The target was a DUF3850 domain-containing protein from Syntrophaceae, possibly a single domain of it, and the binder was a nanobody.

The target's sequence: MRHELKTDGDVFQAVLDGRKTYELRFDDRDYKIDDELLLREVKYTGEEMRNGKPLVYTGSAILVRVTHILRGPAYGLMEGWVIMSIIRAVKDSQE

The starting nanobody, numbered sequentially along its chain: QVQLVESGGGLVQAGGSLRLSCAASGSIDDISMMGWYRQAPGKERELVAAISSRRGIAYYADSVKGRFTISRDNAKNTVYLQMNSLKPEDTAVYYCAALDNDLGGYYWGQGTQVTVSS

Predicted starting complex, target first:
């Protein structure tokens, strides 16, 4: 399954640089190991958009694959929430 | 932006029932979860019940399990909290909440007072 997710620029860059290797989310999409996440960069932060800025995609995206899932309740993680380990998916299909 | 409009609060005797409603409007396609939090005087705001927008799975605080039911009318973008067997300790301001998972934040309603007299 491939899920499209919005990611602000600082978080997007951290994933691109290999510094952020996880996603923390409420599991409203029934995430599974081997699912793909298409992280689409957005221009404005979540706070800016909650305060009225429009949704604007920059056009950049990173494809990642879910390799492990920690499901709450555990370690302060609430029921319904997940932490997913992610790795950059190789773009072999585009070669 | 998301706007939340709450209704249904009030005064009720212990053992009674109330039904809260929260209608959502605006940019609602990205809302992952809607629910209810409550805050009593001198206490922290706490989760009461939540429902997943896409999966429809309900989650409840232990203190309300078996007494409260959260539900959603997808056509109206409205969530309901049916509160049965009310107790004085359920007295609080109840806030509708909507989570935008991708943007890491909550939208909040203005709150509605629920008062349960003994």

The site combined strands bearing Lys6, Arg25, Phe26 and Trp81, a loop with acidic Asp27, Asp28 and Asp30, and a helix carrying Met49 and Arg50. Every structure and binding effect here was computed, and none was measured. Each mutant was built on the best design so far, the template, and compared with it.

The sequence containing Y59R+D102E was predicted to bind far more loosely. In the template, CDR2's Tyr59 lay against the target's Phe26, Glu79 and Gly80, while CDR3's Asp102 formed salt bridges with the target's Lys6 and Arg25. Glutamate keeps that charge but reaches farther. The mutant could not be placed reliably, so the cause stayed open.

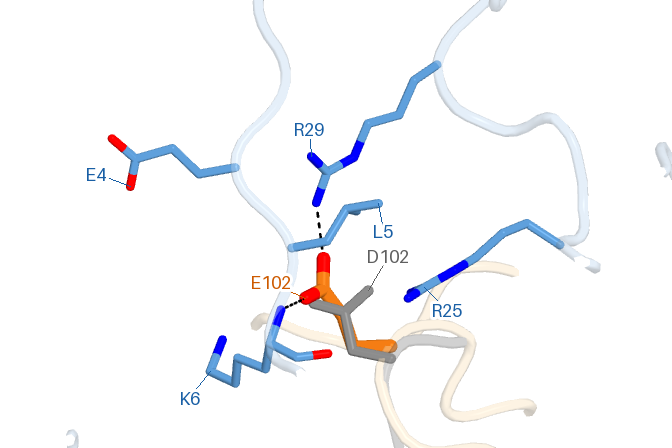
D102E near the target's Leu5, Lys6 and Arg25, with the old side chain gray, the new one orange and target residues blue. Each close-up shows one of several predicted models, with close polar atoms joined by dashes; only those that persist from model to model count as bonds in the text.

The verdict on Y59P+N101H was stabilizing for predicted binding, and it became the template. In CDR3, His101 kept asparagine's hydrogen bond to the target's Phe26 backbone, reached Arg29 and hydrogen-bonded to Tyr31, plausibly because its ring offers both surface and polar atoms. Pro59 only grazed the target's Glu79, but the binder's Ile57 took over contact with Phe26 and Gly80. Either mutation could have contributed.

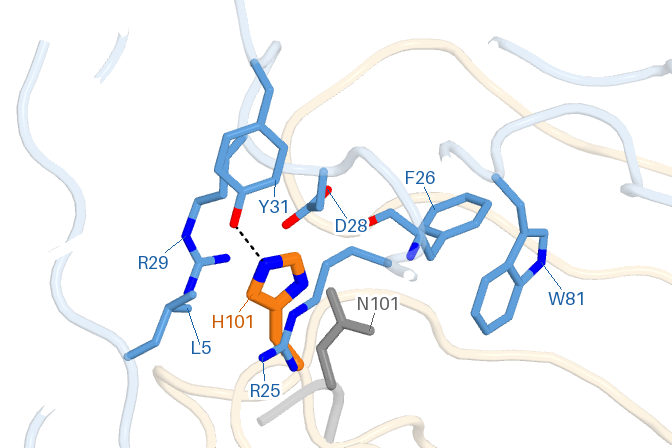
N101H with the target's Arg25, Phe26, Arg29 and Tyr31.

In mutant S52K+Y107T, predicted binding was greatly diminished. CDR2's small Ser52 had touched the target's Phe26 and hydrogen-bonded to Asp28, and CDR3's Tyr107 had rested against the target's Arg50. Lysine may have been too long despite the nearby acid, but no dependable complex emerged to show this.

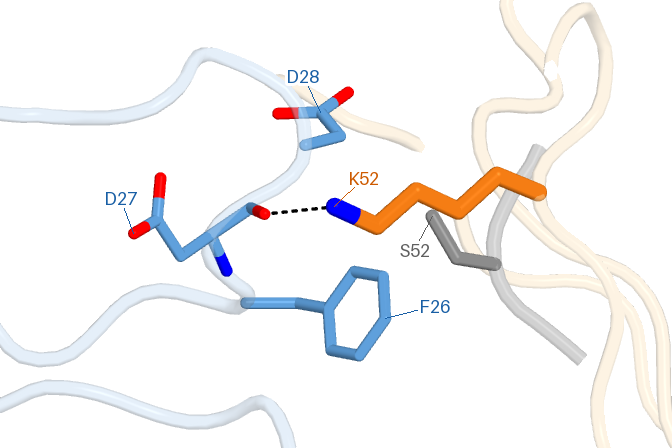
S52K beside the target's Phe26, Asp27 and Asp28.

For S53R+G104F, predicted affinity rose, and both mutations joined the template. CDR3's Gly104 had hardly reached the target's Arg25, whereas Phe104 lay against Trp81 and made a backbone hydrogen bond to Arg50. Nearby, the binder's Asp100 gained a salt bridge to that arginine. CDR2's Arg53 simply kept serine's backbone bond to the target's Asp28. The contacts suggested aromatic packing as the benefit, though neither mutation was tested alone.

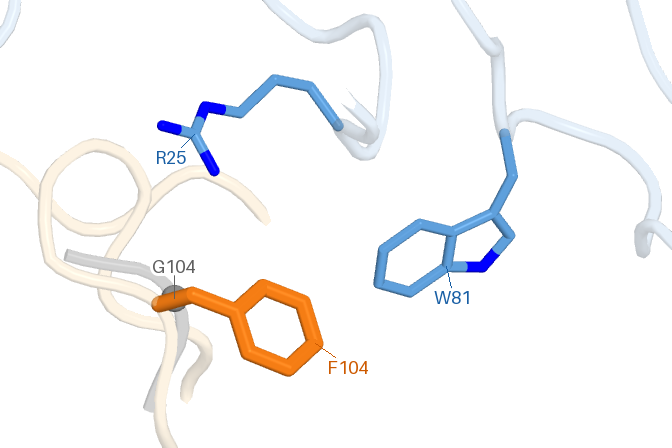
G104F with the target's Arg25 and Trp81.

The sequence containing R55Y+F104L was expected to bind much less tightly. CDR2's Arg55 had formed salt bridges with the target's Asp27 and Asp30. Tyrosine still hydrogen-bonded to that Asp30, but had no charge to offer the acidic loop. Leu104 still touched the target's Trp81, but lost the backbone bond to Arg50, and the binder's Asp100 lost its salt bridge.

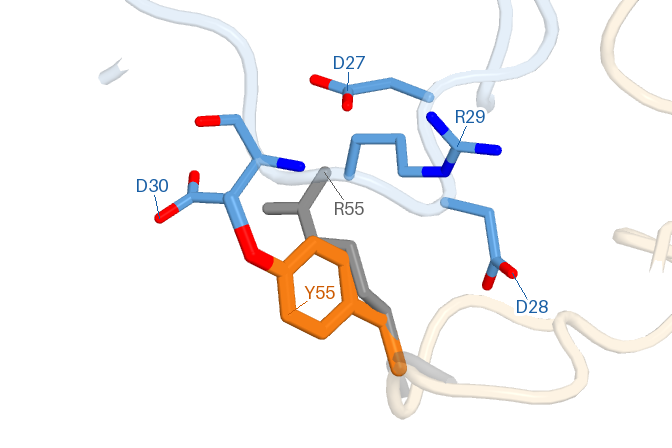
R55Y along the target's Asp27, Asp28, Arg29 and Asp30.

S32W+S52V came out as strongly destabilizing for modelled binding. CDR1's Ser32 and CDR2's Ser52 had both sat against the target's Asp28. Tryptophan adds much bulk, and valine cannot supply Ser52's side-chain hydrogen bond. Either might have mattered, but the mutant's position on the target was uncertain.

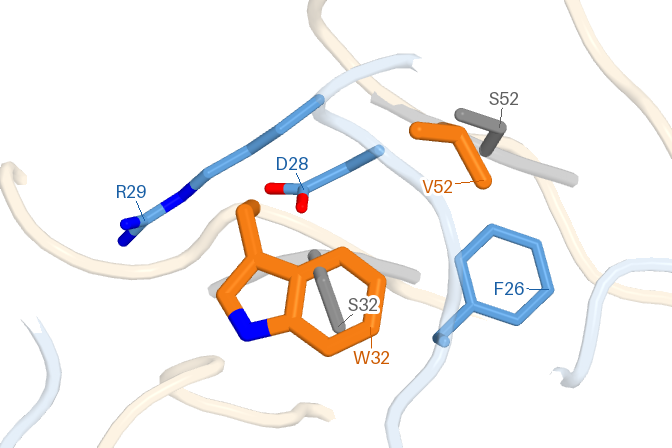
S32W+S52V near the target's Phe26, Asp28 and Arg29.

Mutant R53G+H101D showed sharply reduced binding in the prediction. Gly53 lost the backbone bond to the target's Asp28. Asp101 only brushed the target's Arg25 and Phe26, giving up histidine's bonds to Phe26 and Tyr31. A negative charge might have seemed suited to the nearby arginines, yet no salt bridge formed with them.

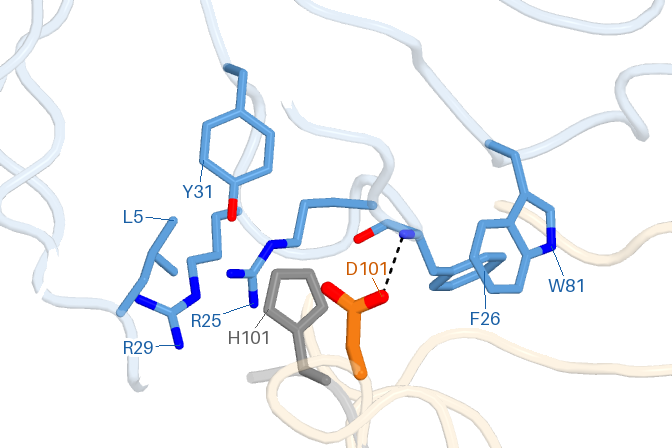
H101D among the target's Arg25, Phe26, Arg29 and Tyr31.

For R55K+D102N, computed affinity fell far below the template's. Lys55 kept the salt bridge to the target's Asp30 but lost Asp27, perhaps because lysine lacks arginine's broad hydrogen-bonding head. Asn102 preserved the hydrogen bonds to the target's Lys6 and Arg25 but, being neutral, lost the salt bridge to Lys6. Two conservative mutations thus each removed a charge pair.

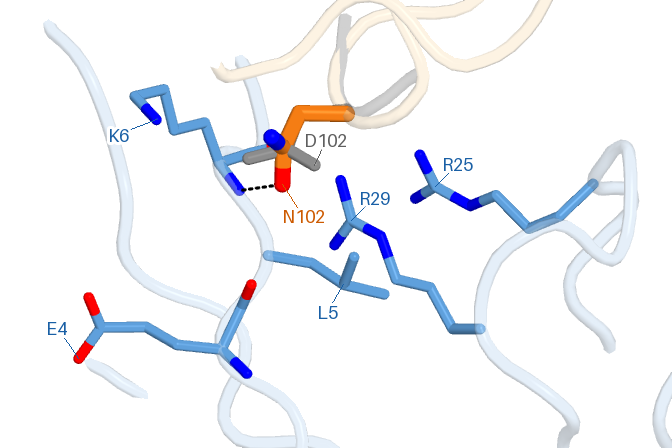
D102N with the target's Leu5, Lys6 and Arg25.

The sequence containing S32K+R54G was predicted to hold the target far more weakly. Ser32 had touched the target's Asp28, and CDR2's Arg54 had formed a salt bridge with it, despite lying near the target's like-charged Arg29. Glycine necessarily removed that bridge. With no trustworthy arrangement for the mutant, the lysine's role was unknown.

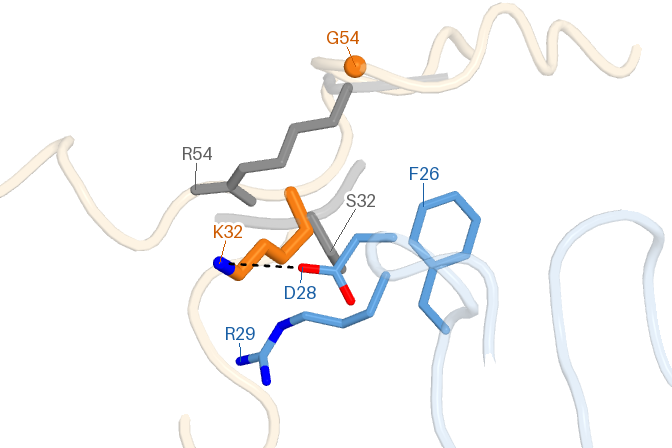
S32K+R54G near the target's Phe26, Asp28 and Arg29.

The predicted verdict on R55E+F104L was strongly destabilizing. Glu55 kept contact only with the target's Asp28, and its negative charge was probably repelled by the loop that arginine had complemented. Leu104 touched the target's Leu24, Arg25 and Trp81, but again lacked the backbone bond to Arg50.

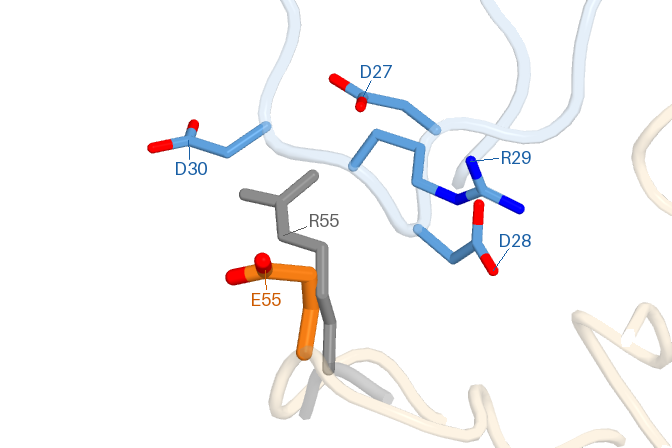
R55E facing the target's Asp27, Asp28 and Asp30.

In mutant S52Y+R55N, modelled binding was heavily diminished. Tyrosine put a large ring where serine had fitted beside the target's Phe26 and Asp28, and asparagine removed the charge that had paired with Asp27 and Asp30. Crowding and lost attraction were both plausible, though the complex was too uncertain to inspect.

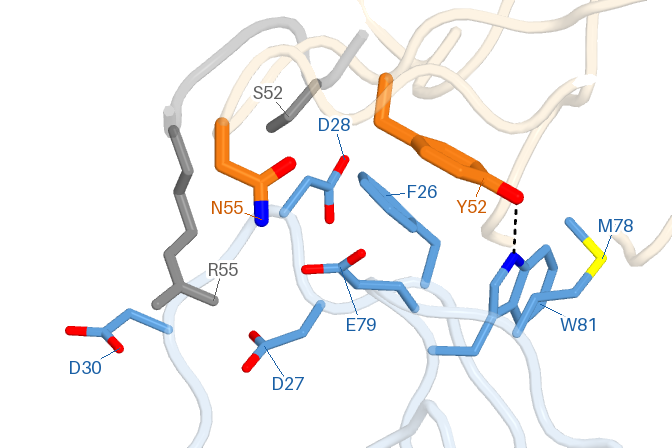
S52Y+R55N near the target's Phe26, Asp27, Asp28 and Asp30.

For R53N+I57S, predicted affinity dropped steeply. Asn53 retained the backbone bond to the target's Asp28. CDR2's Ile57 had covered the target's Phe26 and Gly80, whereas serine scarcely reached Phe26, and the framework's Leu47 lost the target's Met78. This pointed to lost hydrophobic contact, without excluding an effect at position 53.

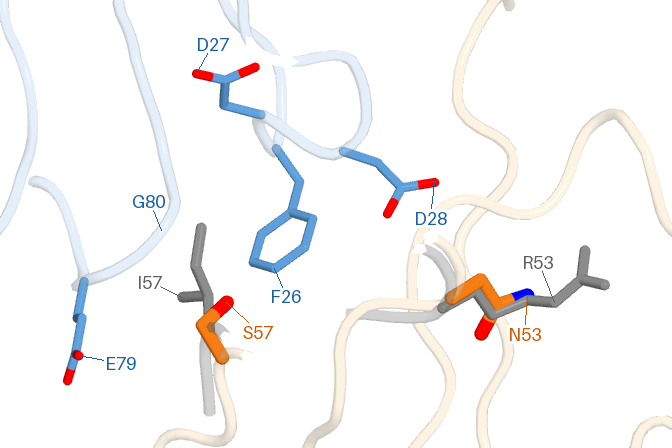
R53N+I57S with the target's Phe26, Asp28 and Gly80.

The sequence containing D30T+L103H was computed to bind much more loosely. The binder's own Asp30, in CDR1, had formed a salt bridge with the target's Lys6, while threonine made no lasting contact. CDR3's Leu103 had nestled among the target's Lys6, Thr7, Val42, Gly46 and Met49. The more polar histidine kept Gly46, Met49 and the backbone bond to Arg50, but lost the rest.

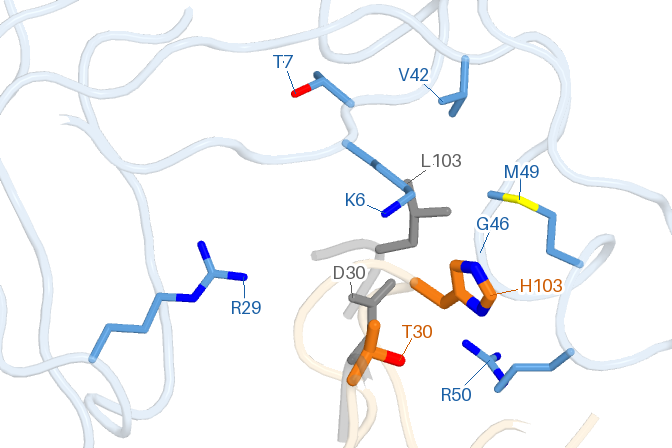
D30T+L103H with the target's Lys6, Thr7, Val42, Gly46 and Met49.

L103S+F104I was judged strongly destabilizing for predicted binding. Ser103 left leucine's niche and touched only the target's Arg25. Ile104 lost the target's Trp81 and merely skimmed Gly46 and Arg50. Neither kept its backbone bond to Arg50, suggesting that these side chains had helped seat CDR3 against the helix.

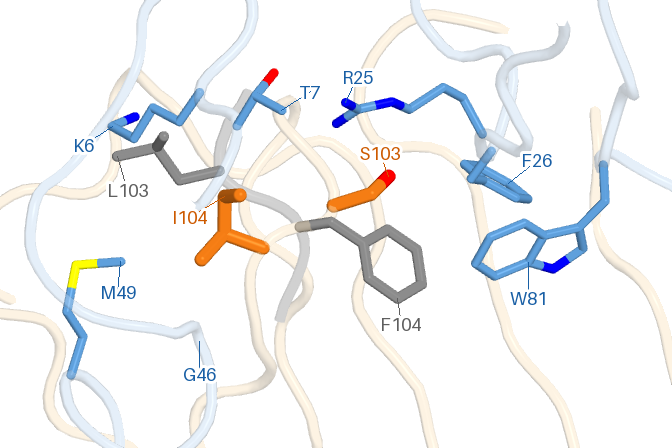
L103S+F104I near the target's Lys6, Arg25, Gly46, Met49 and Trp81, with the old binder laid onto the new pose.

Mutant I57T+L103S had greatly diminished binding in the model. Thr57 made only glancing contact with the target's Phe26, Glu79 and Gly80. Ser103 touched the target's Gly46 and hydrogen-bonded to Arg50, but lost Val42 and Met49. Small polar side chains apparently could not replace the hydrophobic ones.

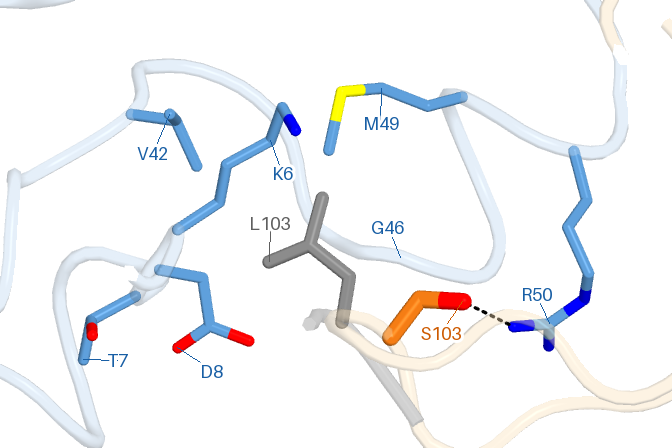
L103S with the target's Val42, Gly46, Met49 and Arg50.

For L99W+F104W, expected affinity fell a long way. CDR3's Leu99 had touched the target's Phe26 and Trp81, but Trp99 kept only Trp81. Trp104 held the backbone bond to the target's Arg50 and gained a hydrogen bond to Leu24, yet left Trp81. The binder's Ser52 and Asp100 also lost their polar links to the target, so the larger rings seemed to rearrange the interface rather than fill it.

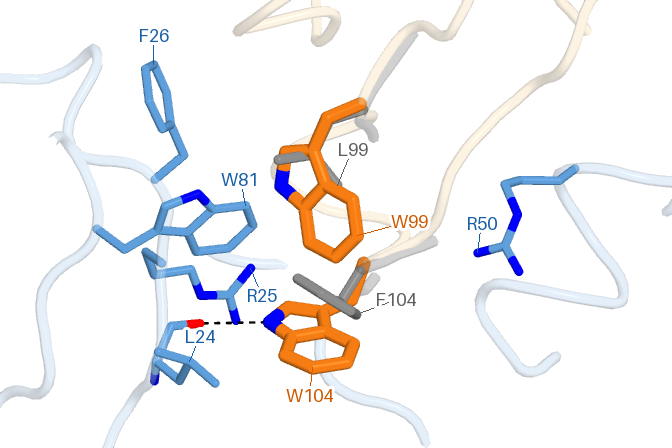
L99W+F104W with the target's Leu24, Arg25, Phe26, Arg50 and Trp81.

The best design overall carried S53R+Y59P+N101H+G104F, and was predicted to bind better than the starting nanobody, with a confidently modelled interface.

Its sequence: QVQLVESGGGLVQAGGSLRLSCAASGSIDDISMMGWYRQAPGKERELVAAISRRRGIAPYADSVKGRFTISRDNAKNTVYLQMNSLKPEDTAVYYCAALDHDLFGYYWGQGTQVTVSS

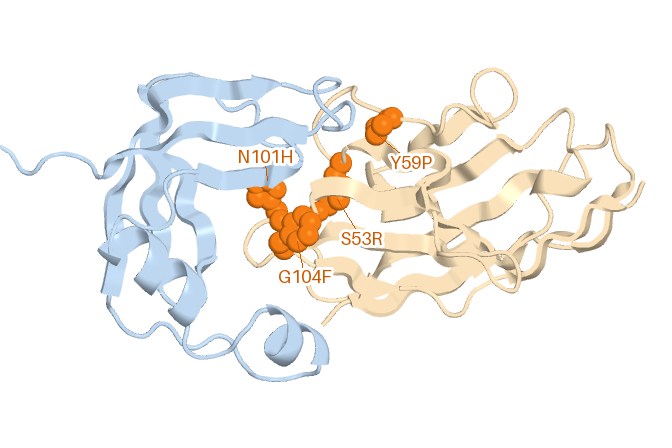
The final complex, with the target pale blue, the binder pale orange and the side chains that differ from the start as orange spheres.

So what did this target want? Mutations always came in pairs, so single-position preferences remained inferences. The predictions favored arginines at binder positions 54 and 55 facing the target's acidic loop, with small serines at 32 and 52 beside Asp28. They favored aspartates at binder positions 30 and 102 for the target's Lys6 and at 100 for Arg50, along with His101 reaching the target's Phe26 and Tyr31. Hydrophobic contact came from the binder's Ile57 and Leu99 on Phe26, Leu103 against Val42 and Met49, and Phe104 on Trp81. Arg53 and Pro59 belonged to the best design, but their contacts showed no clear side-chain benefit.

The predictions argued against removing those charges, enlarging the serines, making positions 57 or 103 polar, and putting tryptophans at 99 and 104. Even close substitutes, such as lysine for Arg55 or leucine for Phe104, appeared only in mutants predicted to bind far more weakly.